Client: A proline sits in a loop beside a leucine-bearing patch of strand on my target, a phosphohistidine phosphatase from Hymenobacteraceae. What does a nanobody need to bind there?

Target: MQRYLFICRHAETYDPYPLQPDFERELTPEGIRQANETGKWVREHYQKVDAILCSPARRASATAHIVANRLYFNHDHILYDPEIYNPKESQLLRSISQLPDSVKKVLLVSHNPALTQLLRNLVNKNLAYMEPGQVVAVSLQLEQWQDIYVTTGELAGSSLAQAL

Starting nanobody: QVQLVESGGGLVQAGDSLRLSCAASGRTSWIQAMGWFRQAPGKERERVASIKTKDGSTDYADSVKGRFTISRDNAKRTLYLQMNTLKPEDTAVYYCAARFGIGYDYWGQGTQVTVSS

This is the structural model for those sequences.
């Protein structure tokens, strides 16, 4: 069964000001623009997603909400997982593996460096470090999401094609 | 993954009450709605009642409105169906189900309810 994983790095975020919790860091105006462009790209090339799996950090959630608007995706259906806030690659894989098997197209909004590591290992290529707001589409032959641990994916596009 | 286990079914007489329970375990934080479905012999499975996890709003099939009440205990991760004024046509296997996004992805094995005249 063909499935798609859209790997999305949260968009550009302000540097922290003194005493600001990392969790609360916000998107810049450029970050908002990046997230809108990412949503347009996914809509234009893939039309919709069945799930959005998101880090609960403010910058990731804000990115996901902007993309959800562009996809007409119900914000109440965004799946938050604290394990993918500043994760290791293994935590990303675990979160993906627990997706309902009815999901064919999922947007994953999380953080580097783990996102770039996940992308490189899934497609077995030494791709460039993901840019803020970048989304990369990975095509997967999966009967169930649990098989993500043993599946190789294929690149199916990027919102920043020159960055590949 | 979510596991659902129903209990509380049995044989009762018309007019009796019965309370079904459904214990949920696993990744329950992603569940957006839960529901009770039933299937009588030779018939299609039908939704009986549902409840949204976010606001607790409920929906009922017309055939059970005013007689059945769906409720949820979040602390115990348990869904209930209180069935009052049971009729022979309520005889069915009752299933607990959990919804992620667009559909019900997880189902229990079912519990039999039989209502005799």
């Amino acid at each position: 069964m063909q499935r798609y994983l859209f790997i999305c790095r949260h968009a550009e975020t302000y540097d922290p000001y003194p005493l600001q919790p990392d969790f609360e860091r916000e998107l810049t105006p450029e970050g908002i623009r990046q997230a809108n462009e990412t949503g347009k790209w996914v809509r234009e090339h893939y039309q919709k997603v069945d799930a959005i799996l998101c880090s609960p950090a403010r910058r990731a959630s804000a990115t996901a909400h902007i993309v959800a608007n562009r996809l007409y995706f119900n914000h109440d259906h965004i799946l938050y997982d604290p394990e993918i806030y500043n994760p290791k690659e293994s935590q990303l894989l675990r979160s993906i593996s627990q997706l309902p098997d009815s999901v064919k197209k999922v947007l994953l909004v999380s953080h580097n460096p783990a996102l770039t590591q996940l992308l490189r290992n899934l497609v077995n290529k030494n791709l460039a470090y993901m840019e803020p707001g970048q989304v990369v589409a990975v095509s997967l032959q999966l009967e169930q999401w649990q098989d993500i641990y043993v599946t190789t994916g294929e690149l199916a596009g990027s919102s920043l094609a020159q960055a590949l | 993954q979510v596991q659902l286990v129903e209990s509380g079914g049995g044989l009762v007489q018309a007019g009796d009450s019965l309370r079904l329970s459904c214990a949920a375990s696993g990744r329950t934080s992603w569940i957006q709605a839960m529901g009770w479905f039933r299937q009588a012999p030779g018939k299609e499975r039908e939704r009986v009642a549902s409840i949204k996890t976010k606001d607790g709003s409920t929906d009922y099939a017309d055939s059970v409105k005013g007689r059945f009440t769906i409720s949820r205990d979040n602390a115990k991760r348990t869904l209930y169906l209180q069935m009052n004024t049971l009729k022979p046509e309520d005889t069915a296997v009752y299933y607990c189900a959990a919804r992620f996004g667009i559909g019900y992805d997880y189902w229990g094995q079912g519990t039999q309810v039989t209502v005799s005249s």

Consultant: Every structure and change in binding here is a prediction, not a measurement. Numbering runs sequentially along each chain, without an antibody scheme. Mutated residues are the binder's, and the residues they touch are the target's.

Client: In CDR3, Arg99 grazes target His77, Asp105 rests on Pro100 and hydrogen-bonds to Ser102, and Tyr106 brushes Gln98 and Pro100. What does Arg99Leu/Asp105Gln/Tyr106Asp do to affinity?

Consultant: It lowers predicted affinity, and no reliable pose emerges. Disturbing the Ser102 bond may contribute.

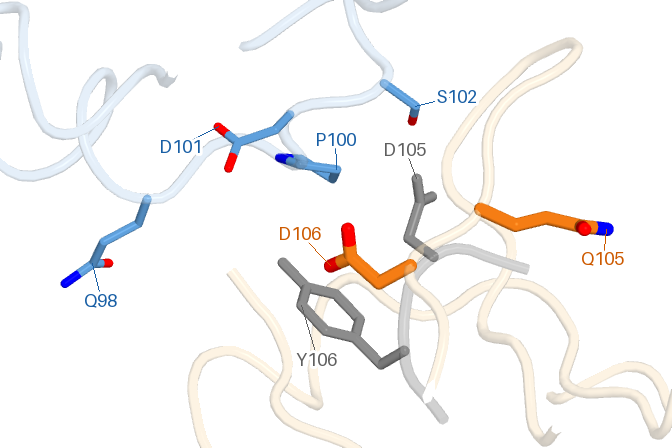
Asp105Gln/Tyr106Asp near target Pro100 and Ser102, with old side chains gray, new ones orange and target residues blue. The close-ups each come from a single predicted structure, whose polar contacts are dashed; only those that persist from model to model count as bonds in the text.

Client: In CDR1, Trp30 lies against target Leu53, Leu79, Asp81, Gln98 and Leu99 and hydrogen-bonds to Tyr80's backbone. Gln32 touches His77 and bonds to its backbone. Does Trp30Ser/Gln32Val bind better?

Consultant: No, it is predicted to bind worse, with no dependable pose. Serine probably leaves the leucines uncovered, and valine's side chain cannot hydrogen-bond.

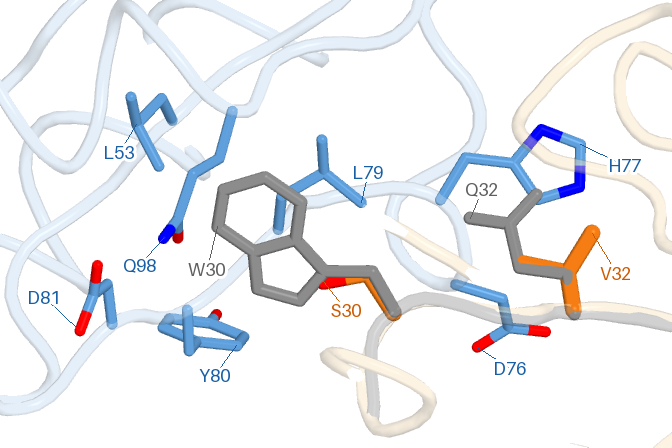
Trp30Ser/Gln32Val overlaid on the earlier pose, near target Leu53, His77 and Leu79.

Client: Arg27 forms a salt bridge with target Asp81 and hydrogen-bonds to Gln98, while Gly101 skims His77. How does Arg27Leu/Gly101Lys affect the bound state?

Consultant: The modelled complex is destabilised and its geometry uncertain. Leucine cannot keep arginine's polar contacts, which may explain it.

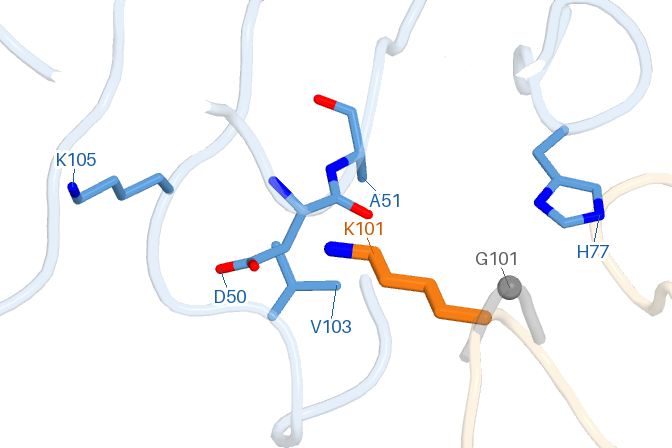
Gly101Lys overlaid on the earlier pose, near target Asp50, His77 and Val103.

Client: Trp30Gln/Gly101Asp changes the ring on the target's leucines and the glycine by His77. How does it stack up against the baseline?

Consultant: Behind it in predicted binding, without a convincing pose. Glutamine is probably too polar for that patch.

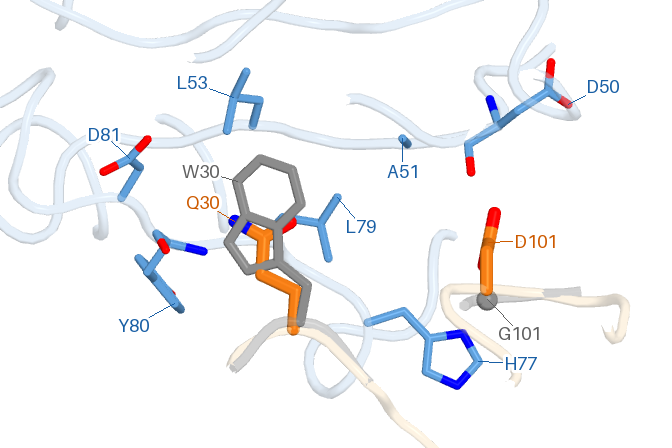
Trp30Gln/Gly101Asp overlaid on the earlier pose, near target Leu53, His77 and Leu79.

Client: Arg99 and Tyr106 only graze the target, and Gly103 has no lasting contact. Could Arg99Gly/Gly103Asn/Tyr106Phe boost binding?

Consultant: Yes, predicted binding rises, and this candidate becomes the baseline. Phe106 settles on target Pro100, while Gly99 and Asn103 find no regular partner. Binder Arg27 now leans on Gln98, though Trp30 loses Leu99 and Gln32 its backbone bond. An aromatic ring suits proline's nonpolar face, but no mutation can be credited alone.

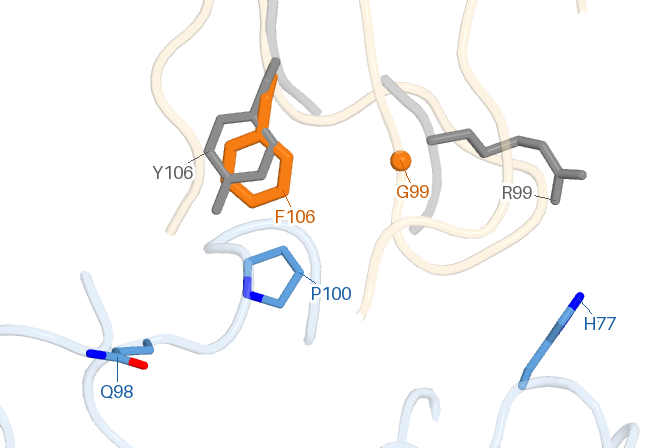
Arg99Gly/Tyr106Phe near target His77, Gln98 and Pro100.

Client: Binder Ser29 and Ala33 make no persistent target contact. Would Ser29Ile/Ala33Val outcompete the baseline?

Consultant: No, it is expected to lose badly. No clear pose emerges, and the contacts don't explain why.

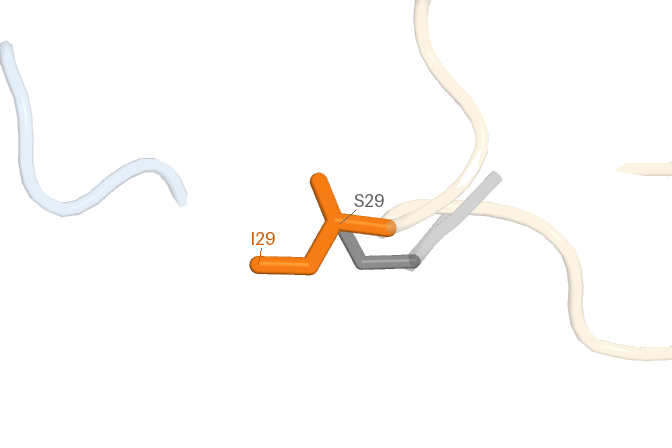
Ser29Ile, with no target residue close enough to draw.

Client: What does Ser29Ile/Gly101Val do to affinity, changing that serine and the glycine skimming target His77?

Consultant: It lowers predicted affinity sharply, leaving the pose unresolved. Ile29 is shared with the previous candidate and may distort CDR1.

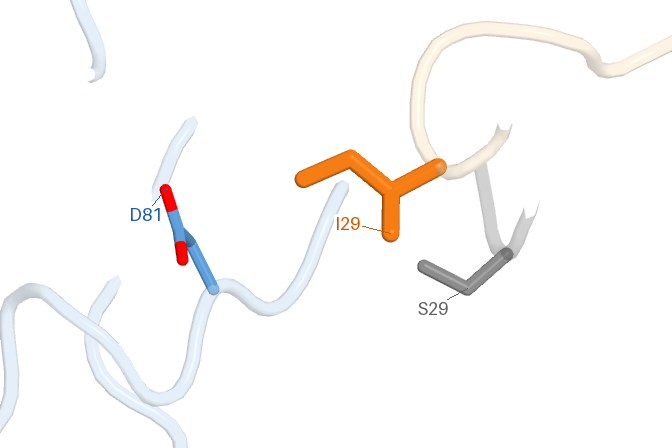
Ser29Ile near target Asp81.

Client: Arg27 pairs with target Asp81 but sits near positively charged Arg94, Phe100 covers Leu79 and Pro100, and Asp105 bonds to Ser102. Does Arg27Thr/Phe100Ala/Asp105Trp bind better?

Consultant: No, computed binding is far worse, with no trustworthy pose. Sacrificing charge pairing, packing and hydrogen bonding together is probably too much.

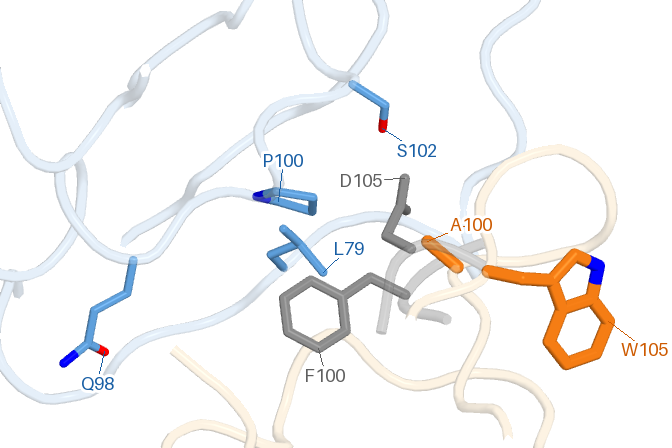
Phe100Ala/Asp105Trp overlaid on the earlier pose, near target Leu79, Pro100 and Ser102.

Client: How does Ser29Ile/Phe100Leu affect the bound state? It replaces the unengaged serine and the ring on target Leu79 and Pro100.

Consultant: The modelled complex is strongly destabilised and cannot be placed reliably. Suspicion again falls on Ile29, though it is not isolated.

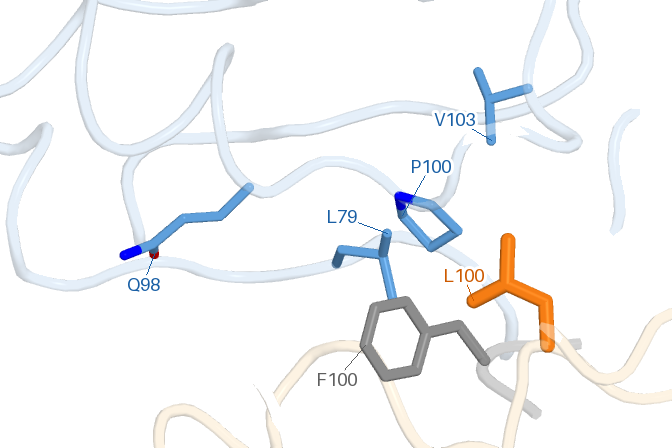
Phe100Leu near target Leu79, Pro100 and Val103.

Client: Binder Phe100 and Asp105 both touch target Pro100. How does Phe100Met/Asp105Glu compare with the baseline?

Consultant: Far behind in the predictions, with no settled pose. Glutamate keeps the charge but may overreach Ser102, and flexible methionine may pack less well.

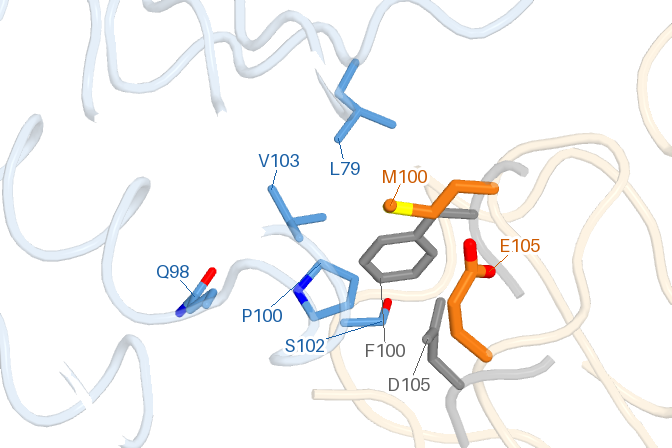
Phe100Met/Asp105Glu near target Leu79, Pro100 and Ser102.

Client: With Phe100 on target Leu79 and Pro100, and Gly101 hardly reaching His77, could Phe100Leu/Gly101Val boost binding?

Consultant: Yes, predicted binding rises greatly, making this the baseline. Leu100 keeps the ring's partners and Val101 presses against His77. Binder Trp30 regains Leu99, Gln32 recovers its backbone bond and Asn103 meets Ser102, although Lys54 loses its salt bridge to Asp76 and Gln1 its backbone bond to Gln98. Valine plausibly fills space that glycine leaves empty. Each mutation fares badly alongside Ser29Ile, further implicating that isoleucine.

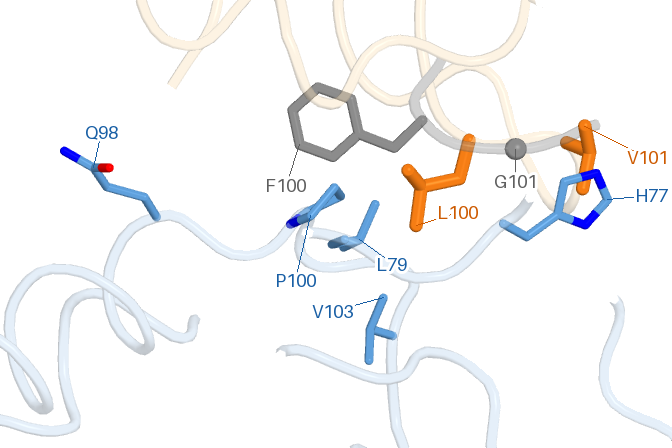
Phe100Leu/Gly101Val near target His77, Leu79 and Pro100.

Client: Leu100 sits on target Leu79 and Pro100, and Ile102 brushes Asp50, Ser102 and Val103. Would Leu100Ile/Ile102Tyr outcompete the baseline?

Consultant: No, it is expected to lose heavily. Ile100 keeps those partners and Tyr102 meets target Ser102, but binder Trp30 loses Asp81 and Gln98, and Gln32 its backbone bond. Reshaping CDR3 may pull CDR1 out of position.

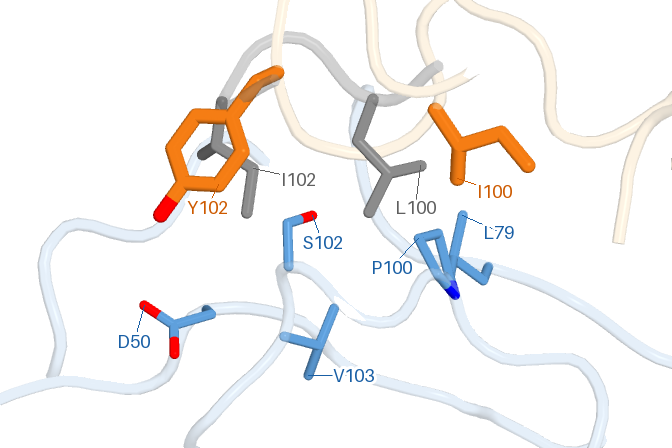
Leu100Ile/Ile102Tyr near target Leu79, Pro100 and Ser102.

Client: Binder Ile102 is scarcely engaged, and Asn103 rests on target Ser102. What does Ile102Val/Asn103Asp do to affinity?

Consultant: It lowers predicted affinity greatly. Neither new residue holds a contact, Trp30 loses target Asp81, and binder Gln32 and Asp105 lose bonds to the backbones of His77 and Asp101, respectively. Extra negative charge near Asp105 might unsettle the loop.

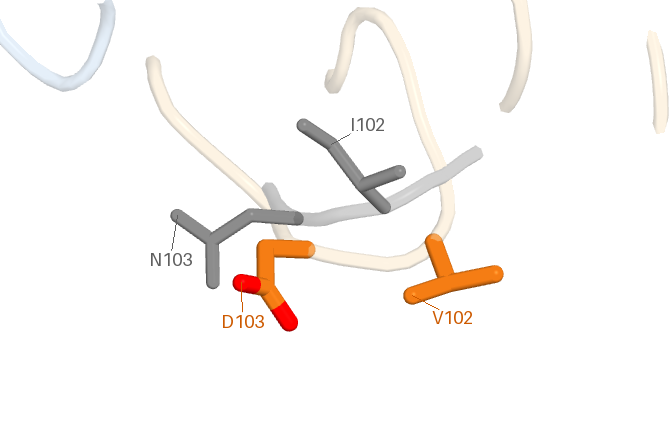
Ile102Val/Asn103Asp, with the old binder overlaid on the new pose and no target residue close enough to draw.

Client: Ile31 has no regular partner, Val101 touches target His77, and Asn103 touches Ser102. How does Ile31Val/Val101Ala/Asn103Tyr affect the bound state?

Consultant: It is greatly destabilised in the model. Tyr103 retains Ser102 and Val31 stays unengaged, but Ala101 only grazes His77. Binder Leu100 loses Leu79, Trp30 loses Asp81, and Asp105 loses its Asp101 bond. Alanine may be too small to brace the loop.

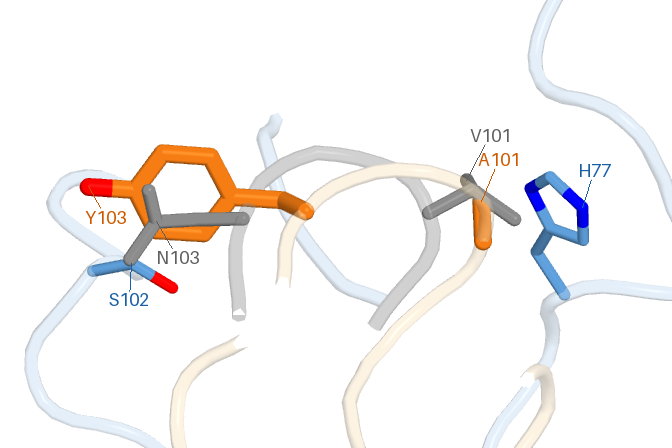
Val101Ala/Asn103Tyr near target His77 and Ser102.

Client: Trp30 bonds to target Tyr80, while Gln32 and Val101 hold His77. How does Trp30Phe/Gln32Leu/Val101Gly stack up?

Consultant: Far behind the baseline in predicted binding. Phe30 still covers the leucines and Leu32 touches His77 and Leu79, but neither bonds to the target backbone, and Gly101 lets go of His77. Nonpolar coverage alone seems insufficient. Binder Lys54 regains its Asp76 salt bridge, as in the previous three candidates, without rescuing any of them.

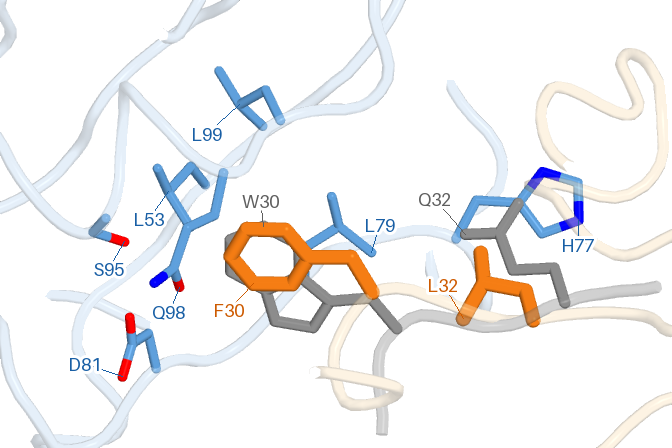
Trp30Phe/Gln32Leu near target Leu53, His77, Leu79 and Leu99.

Client: Trp30 covers the target's leucines, Lys54 leans on Asp76, and Val101 on His77. Could Trp30Leu/Lys54Ser/Val101Leu boost binding?

Consultant: No, predicted binding falls steeply, with no credible pose. Losing tryptophan's broad ring is a likely contributor.

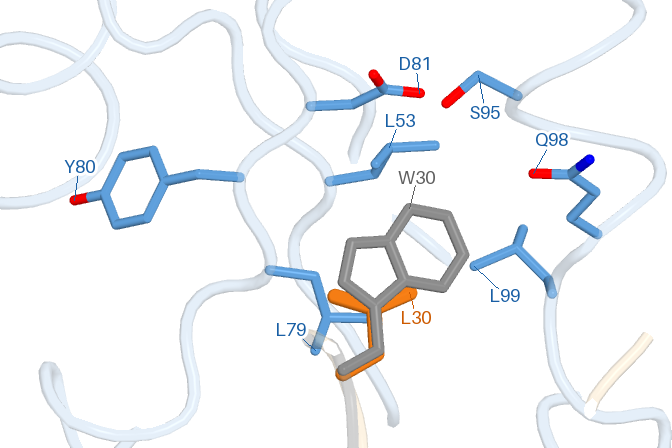
Trp30Leu overlaid on the earlier pose, near target Leu53, Leu79 and Tyr80.

Client: Trp30 and Gln32 bond to the target backbone at Tyr80 and His77. Would Trp30His/Gln32Thr outcompete the baseline?

Consultant: No, it is expected to lose by a wide margin, and its placement is uncertain. Both replacements can hydrogen-bond but may lack the reach.

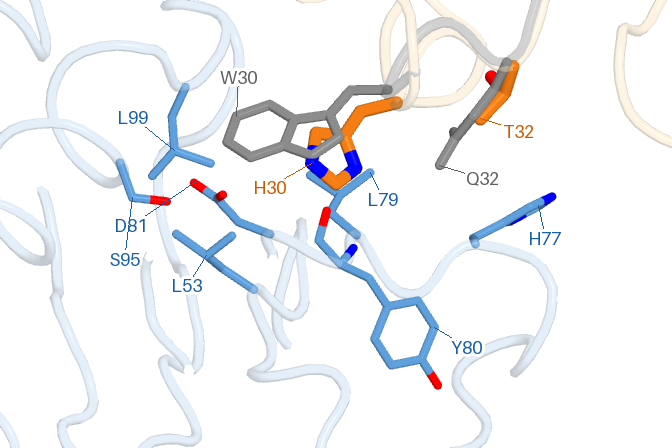
Trp30His/Gln32Thr overlaid on the earlier pose, near target His77, Leu79 and Tyr80.

Client: Arg27 holds target Asp81 and Gln98. Asp105 touches Pro100 and bonds to Ser102 and the backbone of Asp101 and Ser102. What does Arg27Tyr/Asp105Gly do to affinity?

Consultant: It lowers predicted affinity severely, leaving no firm pose. The likely cost is losing both the salt bridge and aspartate's hydrogen bonds.

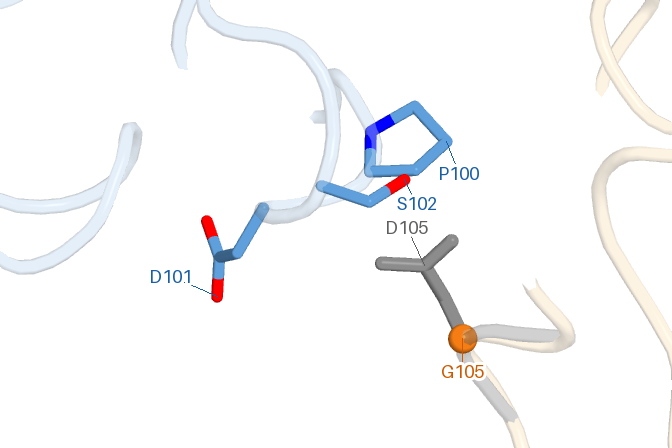
Asp105Gly overlaid on the earlier pose, near target Pro100, Asp101 and Ser102.

Client: Which design is best overall?

Consultant: The one carrying Arg99Gly/Phe100Leu/Gly101Val/Gly103Asn/Tyr106Phe. It is predicted to bind far better than the start, through a confidently modelled interface.

Its sequence: QVQLVESGGGLVQAGDSLRLSCAASGRTSWIQAMGWFRQAPGKERERVASIKTKDGSTDYADSVKGRFTISRDNAKRTLYLQMNTLKPEDTAVYYCAAGLVINYDFWGQGTQVTVSS

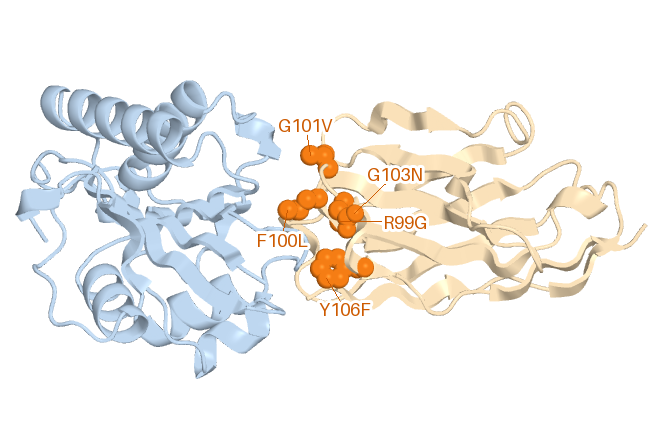
The whole final complex, with the target pale blue, the binder pale orange and side chains that differ from the start as orange spheres.

Client: So what does this target want from a binder?

Consultant: In CDR1, the predictions favor Trp30, whose ring covers the target's leucines while donating a hydrogen bond to Tyr80's backbone. Flanking it, positive Arg27 pairs with Asp81, and Gln32's amide reaches His77's backbone.

In CDR3, they favor nonpolar side chains that fit closely: Leu100 on target Leu79 and Pro100, Val101 on His77, and Phe106 on Pro100. Short polar groups suit the adjoining target loop, with binder Asn103 against Ser102 and Asp105 bonding to Asp101 and Ser102.

They discourage shrinking binder Trp30, putting isoleucine at binder position 29, or trading backbone hydrogen bonds for nonpolar contact or the Lys54 salt bridge. Because the mutations come in groups, each single-position preference remains an inference.